# Fitting a nanobody to a helical surface on a MerR regulator

How do you grip a surface where oily side chains sit beside charged ones? On this MerR family transcriptional regulator from Aurantimonas, leucines and phenylalanines share the site with arginines, histidines and a glutamate. A nanobody has to cover the nonpolar groups without stranding the polar ones away from water.

Target sequence: MNLAIGDLSRRTGVKIPTIRYYEEIGLLPAPPRSAGNRRLYGEAHLRRLGFVRHARELGFDIEAIRELLDLAGHPTRPCAKADEIATAHLADIDRKRSEEHTS

Starting nanobody: QVQLVESGGGLVQAGGSLRLSCAASGATDSILIMTWFRQAPGKEREFVAAVAVKRDVTTYLPSVKGRFTISRDNAKNTVYLQMSSLKPEDTAVYYCGGIALSGGVDFSFVNYWGQGTQVTVSS

Predicted structure:
């Protein structure tokens, strides 16, 4: 099975920017490339992304999901790098909220 | 290959309590999350609570948070739902579910379901 990112998005219901975010933080492994240098998402990516999406919908946070996947023998990126990205993301959200409260 | 068996349902008056149990057996090592869903007549199946296996991380439907508690006994492969301050709107068939990494492309989130146990809350 070889899927483009758009096909992966349609099958899982996860928006492309979110798929890319999960790749960036190591929750979804980087896909192999075709001879034409296109990303090739396989069944393992589909399974993992589906699980992540649904666990998020139930209210589990990213770090809980990472630990579940690690315990299940599906290693993810080191936690320190993901924490740096998540911290920056949270800081950006806080900044936007402060701007909204000033008039 | 995974069997889930619910018990503990019944008739209870509003304001009362019940504890549901879900015993898991078979090839349970692949299960990452145990969950409770419920379905009232004429309604879609609704998420109630979930707990991560081997951890104490839990999530709840907002309308039951503070009234319901999900917990696990790993030694018994059993998940519980302690329900208190029950309301008539909690009346439903309660289903235990097990969630693993899906091997297929159908995106069925819950991979294993129990038979369900009826909870009826009278006014």

Every structure and binding effect here is computed, and none is measured. Numbering runs sequentially along each chain rather than following an antibody scheme.

In the starting model, the binder's CDR1 loop rests Leu32 and Ile33 on the target's Phe51. CDR2 covers the target's Phe60 and Leu68 and pairs its own Arg55 with target Glu67, while CDR3 reaches from target Leu46 to His74. Each candidate edits the binder and is compared with the working design, the best so far.

1. Problem: What happens when Val53Ala and Thr59Ser shrink two CDR2 side chains? Solution: The pair is computed to be unfavorable. Binder Ser59 keeps the hydrogen bond to the backbone of target Leu58 but loses threonine's packing on Leu58, Gly59 and Phe60, and the pose shifts. Position 53 has no steady contact either way, so the missing threonine methyl is the likelier cause.

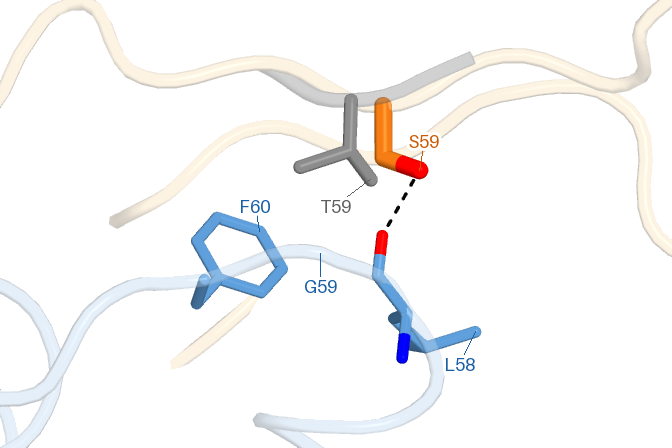
Thr59Ser beside target Leu58, Gly59 and Phe60, with the old side chain gray, the new one orange and target residues blue. Only one of the repeated predictions is pictured each time, with dashes for its possible hydrogen bonds; the text follows the consensus of the predictions, so the two can differ.

2. Problem: How do Ala52Leu in CDR2 and Phe107Tyr in CDR3 fare? Solution: They are predicted to boost binding, and both enter the working design. Where alanine meets only target Leu68, leucine also reaches Phe60 and Ala64. Binder position 107 gives up its packing on target Arg11, Leu46 and Gly50. Fuller nonpolar coverage by Leu52 plausibly outweighs that loss, though neither edit is tested alone.

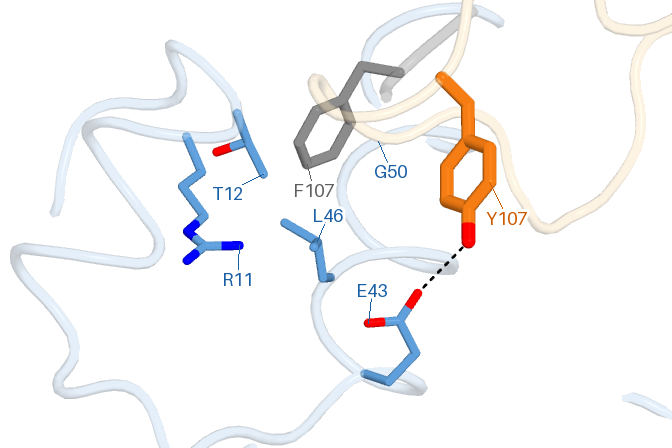
Phe107Tyr with target Arg11, Leu46 and Gly50.

3. Problem: What follows from Leu52Asn in CDR2, with Leu101Ile and Gly103Arg in CDR3? Solution: The candidate comes out far behind in the prediction, with no reliable binding pose. Asparagine puts a polar amide where leucine covers target Phe60, Ala64 and Leu68. That is a plausible mismatch, but the CDR3 edits may contribute too.

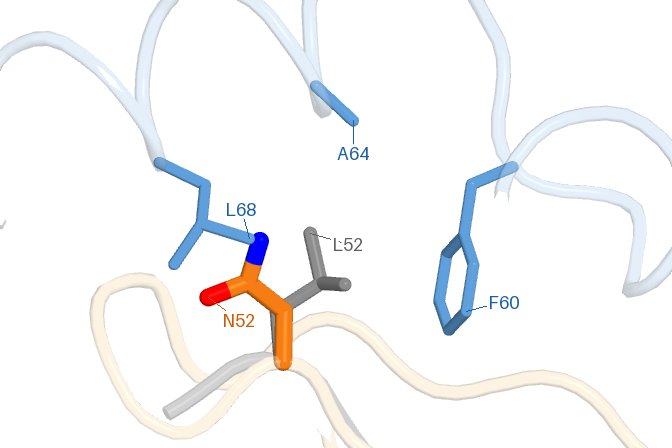
Leu52Asn overlaid on the earlier pose, near target Phe60, Ala64 and Leu68.

4. Problem: What do Lys54Arg in CDR2 and Leu101Phe and Asp106Tyr in CDR3 do? Solution: The modelled interface deteriorates. Binder Phe101 adds target Arg47 and Leu69 to leucine's contacts with Arg48, Phe51 and His74, and binder Tyr106 reaches target Leu46. Binder Arg54, however, only grazes the target Leu71 that lysine packs against. With contacts mostly gained, the decline has no clear explanation.

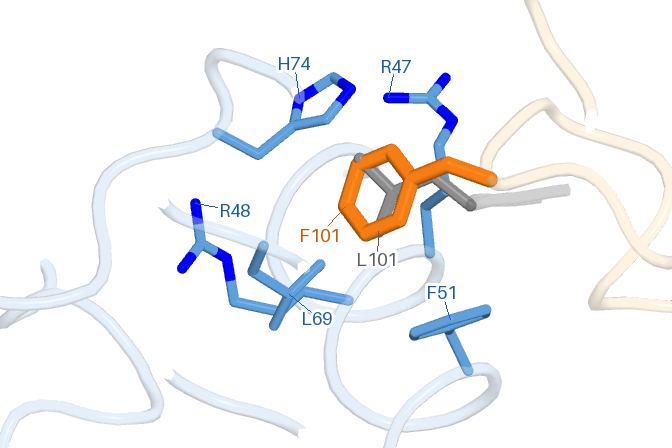
Leu101Phe among target Arg47, Arg48, Phe51, Leu69 and His74.

5. Problem: How does CDR3 respond to Ile99Phe, Gly104Asn and Val105Asp? Solution: These edits are predicted to be highly damaging, and the model cannot place the binder with confidence. A ring may be too bulky where binder Ile99 meets target Phe51. Replacing glycine also restricts the loop's backbone, so the cause stays open.

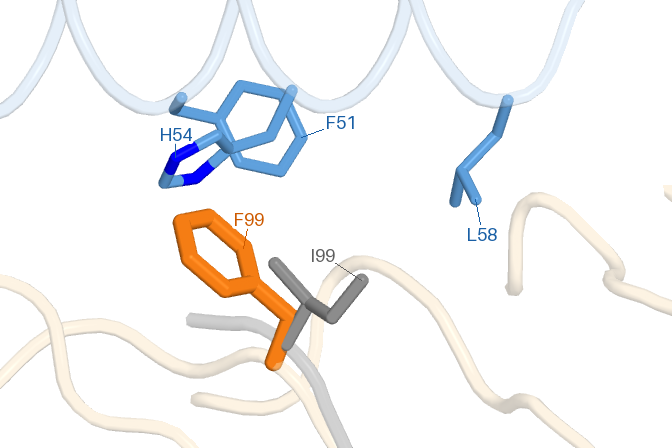
Ile99Phe overlaid on the earlier pose, near target Phe51, His54 and Leu58.

6. Problem: What is the effect of Leu32Met in CDR1 with Ser102Gly in CDR3? Solution: They are predicted to diminish binding. Methionine retains target Phe51 and Leu68 and adds Leu69, while binder position 102 still just brushes target Arg47. The contacts do not explain the result, although both replacements are more flexible and may cost more to hold still.

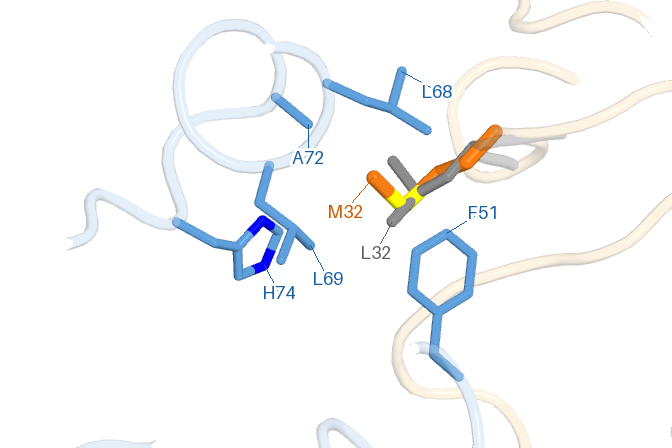
Leu32Met near target Phe51, Leu68 and Leu69.

7. Problem: Where do Leu32Phe in CDR1, plus Leu101Asn and Ser108Lys in CDR3, lead? Solution: The trio is computed to be strongly unfavorable and yields no dependable pose. Both replaced leucines pack on target Phe51 in the working design. Enlarging one while making the other polar may disrupt that shared cover.

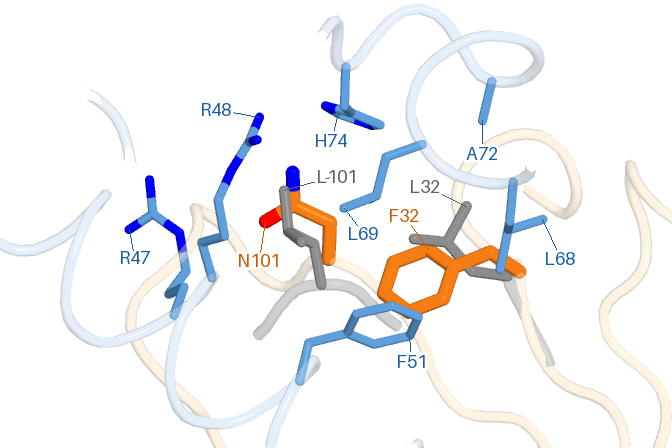
Leu32Phe and Leu101Asn overlaid on the earlier pose, around target Arg48, Phe51, Leu68 and His74.

8. Problem: What comes of Leu32Trp, Arg55Lys and Tyr107Asp, one in each loop? Solution: The modelled interface deteriorates sharply. Tryptophan keeps target Phe51 and Leu68 and adds Ala72, lysine preserves the salt bridge to target Glu67, and aspartate forms another with target Arg53. The only loss is binder Lys54's packing on target Leu71, which hardly explains so large a drop.

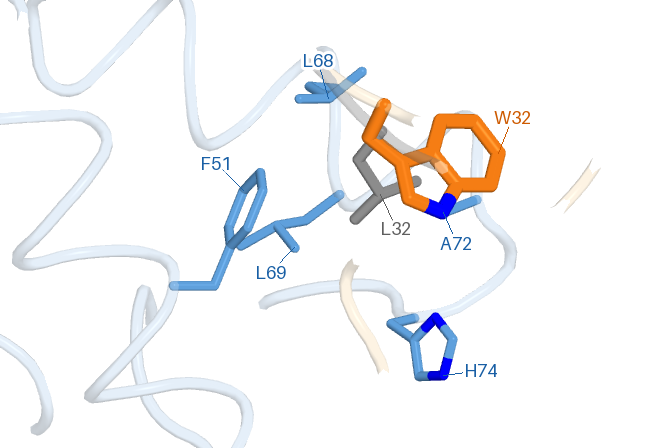
Leu32Trp near target Phe51, Leu68 and Ala72.

9. Problem: How do Thr59Ile in CDR2 and Asp106Phe in CDR3 compare with the working design? Solution: They come out far behind in the prediction. Isoleucine still packs on target Gly59 and Phe60 but has no hydroxyl to bond with the Leu58 backbone. Binder Ile33 also loses target Ala55 and Leu58, and binder Phe106 finds no steady partner. Alongside the serine result, this suggests that position 59 uses both threonine's hydroxyl and its methyl.

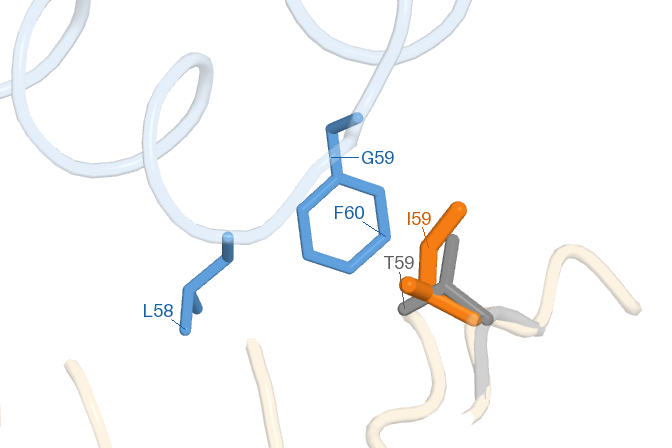
Thr59Ile beside target Leu58, Gly59 and Phe60, with the old binder overlaid on the new pose.

10. Problem: What do the CDR3 edits Ala100Tyr and Ser102Glu bring? Solution: They are predicted to diminish binding greatly, and no convincing pose emerges. The original alanine and serine only skim target Phe51 and Arg47, respectively. Tyrosine may crowd the loop, and any attraction between glutamate and arginine is not enough to rescue the pair.

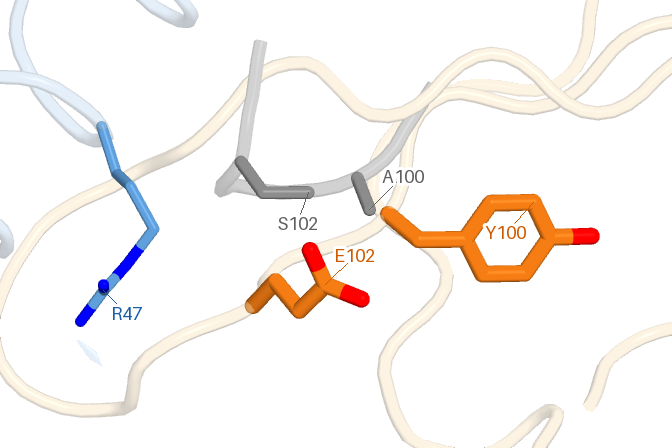
Ala100Tyr and Ser102Glu overlaid on the earlier pose, with target Arg47.

11. Problem: What happens with Arg55Glu in CDR2 and Leu101Ile and Val105Lys in CDR3? Solution: The set is predicted to be severely damaging. The binder adopts a different pose, where Glu55 packs on target Ala72 and neither Ile101 nor Lys105 holds a steady contact. The salt bridge to target Glu67 is gone, and repulsion between the two glutamates may encourage the move.

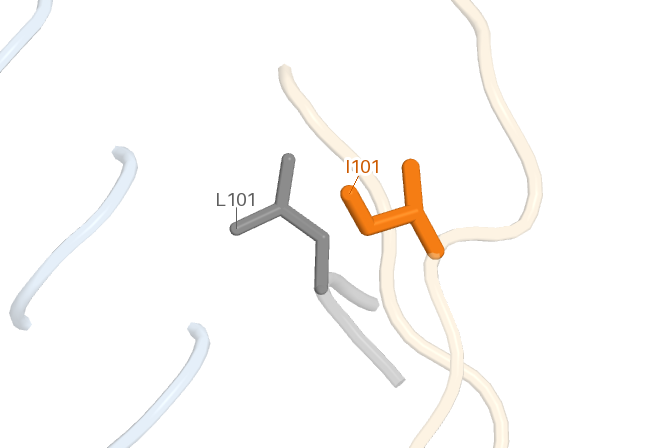
Leu101Ile with the old binder overlaid on the new pose, and no target residue near enough to draw.

12. Problem: How do Leu32Ala in CDR1 and Gly103Lys and Gly104Lys in CDR3 play out? Solution: They are computed to be very unfavorable. Alanine loses target Phe51 and scarcely reaches Leu68. The pose shifts, taking binder Ile33 off target Phe51, Ala55 and Leu58. New contacts, including a backbone hydrogen bond from binder Lys103 to target His74, apparently cannot replace that nonpolar cover.

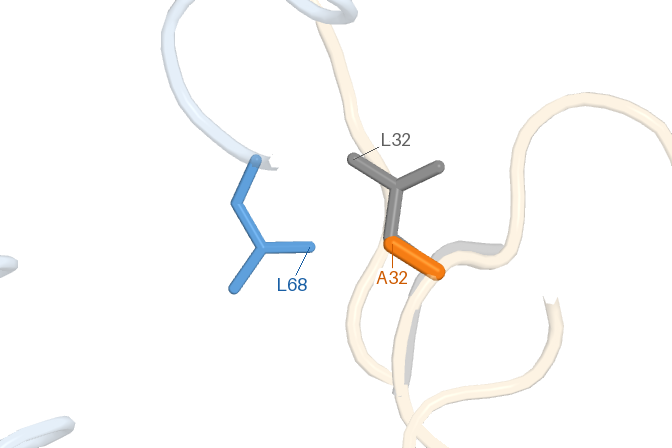
Leu32Ala near target Leu68, with the old binder overlaid on the new pose.

13. Problem: What results from Arg55Met in CDR2 with Leu101Phe and Phe109Pro in CDR3? Solution: The modelled interface improves, and all three edits join the working design. Methionine trades the salt bridge for packing along target Ala64, Glu67, Leu68 and Leu71. Phenylalanine again spans target Arg47, Arg48, Phe51, Leu69 and His74, while proline keeps target His54 but releases Leu58. Broader packing may explain the gain, but Leu101Phe also appears in candidate 4, so its companions matter.

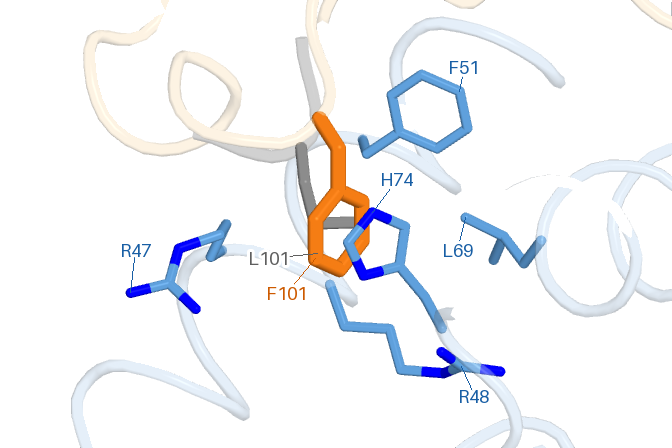
Leu101Phe against target Arg47, Arg48, Phe51, Leu69 and His74.

14. Problem: What changes with Phe101Arg and Asp106Ser in CDR3? Solution: The candidate falls far behind in the prediction. Arginine hydrogen-bonds to target His74 but loses the ring's packing on Arg47, Arg48, Phe51 and Leu69, and it brings positive charge close to Arg48. Binder Ser106 only brushes target His54, making lost packing and repulsion at 101 the likelier causes.

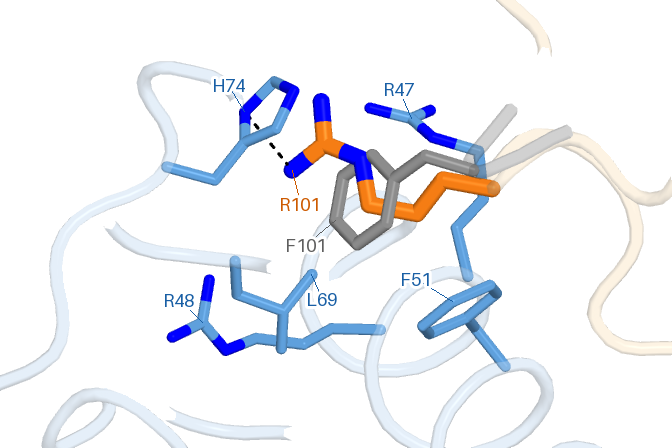
Phe101Arg near target Arg48, Phe51 and His74.

15. Problem: How does the design take Leu32Tyr in CDR1, Thr58Asn in CDR2 and Pro109Leu in CDR3? Solution: The combination is computed to be unfavorable. Tyrosine keeps leucine's contacts and adds a hydrogen bond to target His74, binder Leu109 regains target Leu58, and binder position 58 remains peripheral. Binder Lys54 loses target Leu71 and Ala72, which may offset those gains.

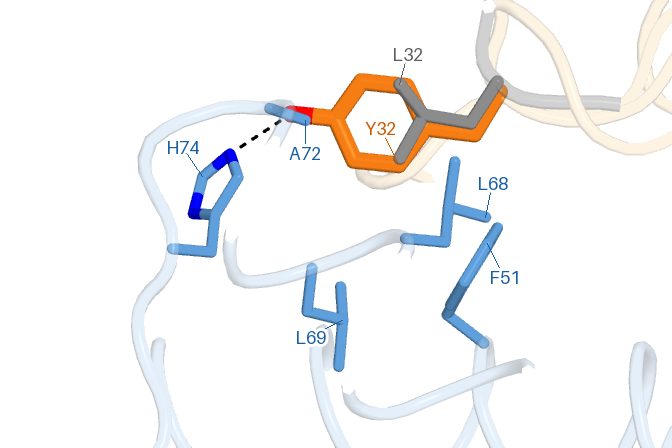
Leu32Tyr near target Phe51, Leu68, Ala72 and His74.

16. Problem: What do Ala100Thr, Val105Ala and Asp106Ser do to CDR3? Solution: They are predicted to be advantageous and are carried into the working design. Binder Ser106 makes a backbone hydrogen bond to target His54, where aspartate has no steady contact. Binder Ala105 retains target Leu46, and binder Thr100 still only skims target Phe51. The loop may sit better, though Asp106Ser does not rescue candidate 14 and cannot take sole credit.

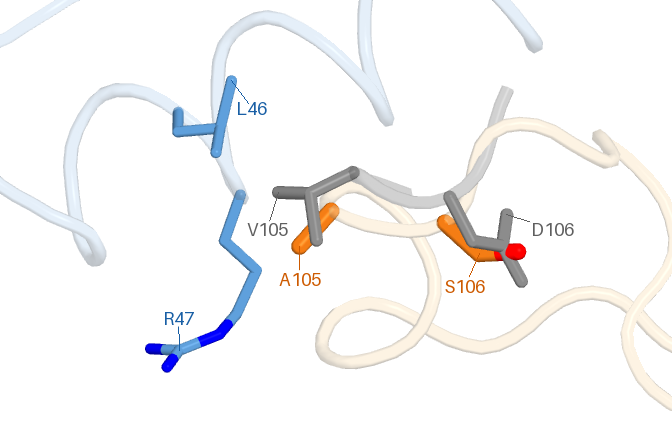
Val105Ala and Asp106Ser near target Leu46 and Arg47.

17. Problem: What is the outcome of Leu52Trp and Val57Ile in CDR2 with Ser106His in CDR3? Solution: They are predicted to diminish binding steeply. Tryptophan gains target Phe51 and Ile65 while losing Ala64, which isoleucine picks up. Histidine keeps the backbone bond to target His54, and binder Tyr107 adds backbone bonds to target Arg53 and His54. These contacts do not account for the drop, although crowding in CDR2 is possible.

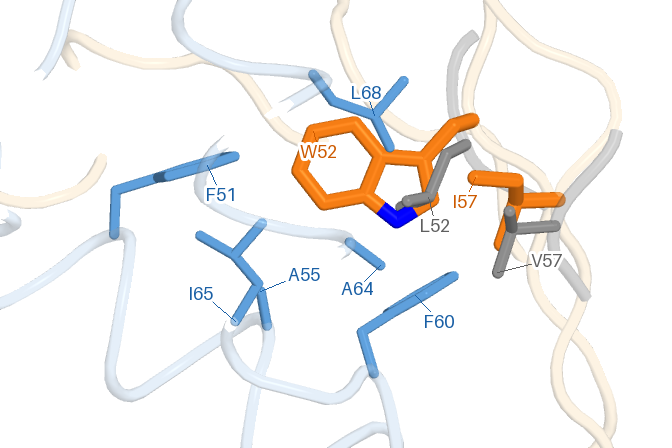
Leu52Trp and Val57Ile near target Phe51, Phe60, Ala64, Ile65 and Leu68.

18. Problem: What follows from Leu32Phe and Ile33Ala in CDR1 with Tyr107Met in CDR3? Solution: The edits are computed to be highly unfavorable, leaving no trustworthy pose. Binder Ile33 bridges target Phe51, Ala55, Leu58 and Phe60, which alanine is probably too short to do. Leu32Phe also accompanies the lost pose in candidate 7, so it may share responsibility.

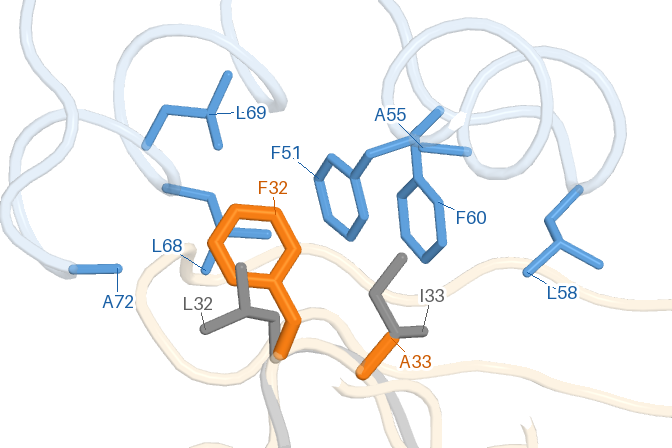
Leu32Phe and Ile33Ala overlaid on the earlier pose, near target Phe51, Leu58, Phe60 and Leu68.

The best design overall is candidate 16, which carries Ala52Leu, Arg55Met, Ala100Thr, Leu101Phe, Val105Ala, Asp106Ser, Phe107Tyr and Phe109Pro. It comes out far ahead of the start in the prediction, with a confidently modelled interface.

Final nanobody: QVQLVESGGGLVQAGGSLRLSCAASGATDSILIMTWFRQAPGKEREFVAAVLVKMDVTTYLPSVKGRFTISRDNAKNTVYLQMSSLKPEDTAVYYCGGITFSGGASYSPVNYWGQGTQVTVSS

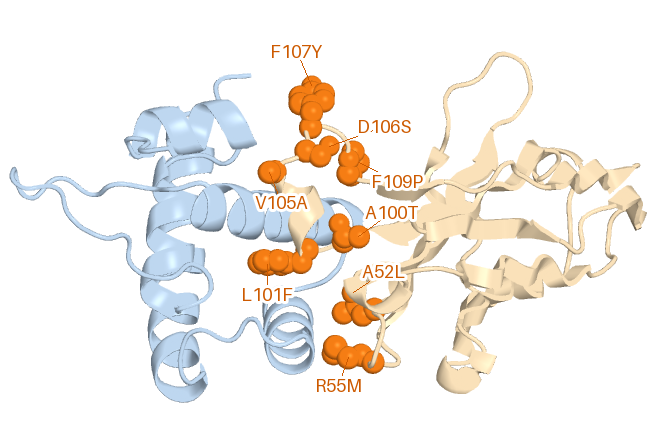
The final complex, with the target pale blue, the binder pale orange and side chains that differ from the start as orange spheres.

What does this target want? The predictions favor medium-sized nonpolar side chains over its Phe51, Leu58, Phe60 and Leu68. The binder supplies Leu32, Ile33, Leu52 and Ile99, supported by Ala50, Val57 and framework Phe47. Binder position 55 can use methionine in place of a salt bridge, and 101 accommodates a phenylalanine reaching from target Arg47 to His74. Threonine at binder 59 combines packing with a hydrogen bond to the target's backbone, while small residues at binder 105 and 106 accompany contacts with target Leu46 and His54.

Because every edit comes with others, the cautions are inferences. The predictions argue against shrinking binder positions 32 and 33, placing aromatic rings at 32, 52 or 99, making 52 or 101 polar, and setting like charges beside target Arg48 or Glu67. They also give no assurance that an extra contact helps: several candidates gain one and still fall behind.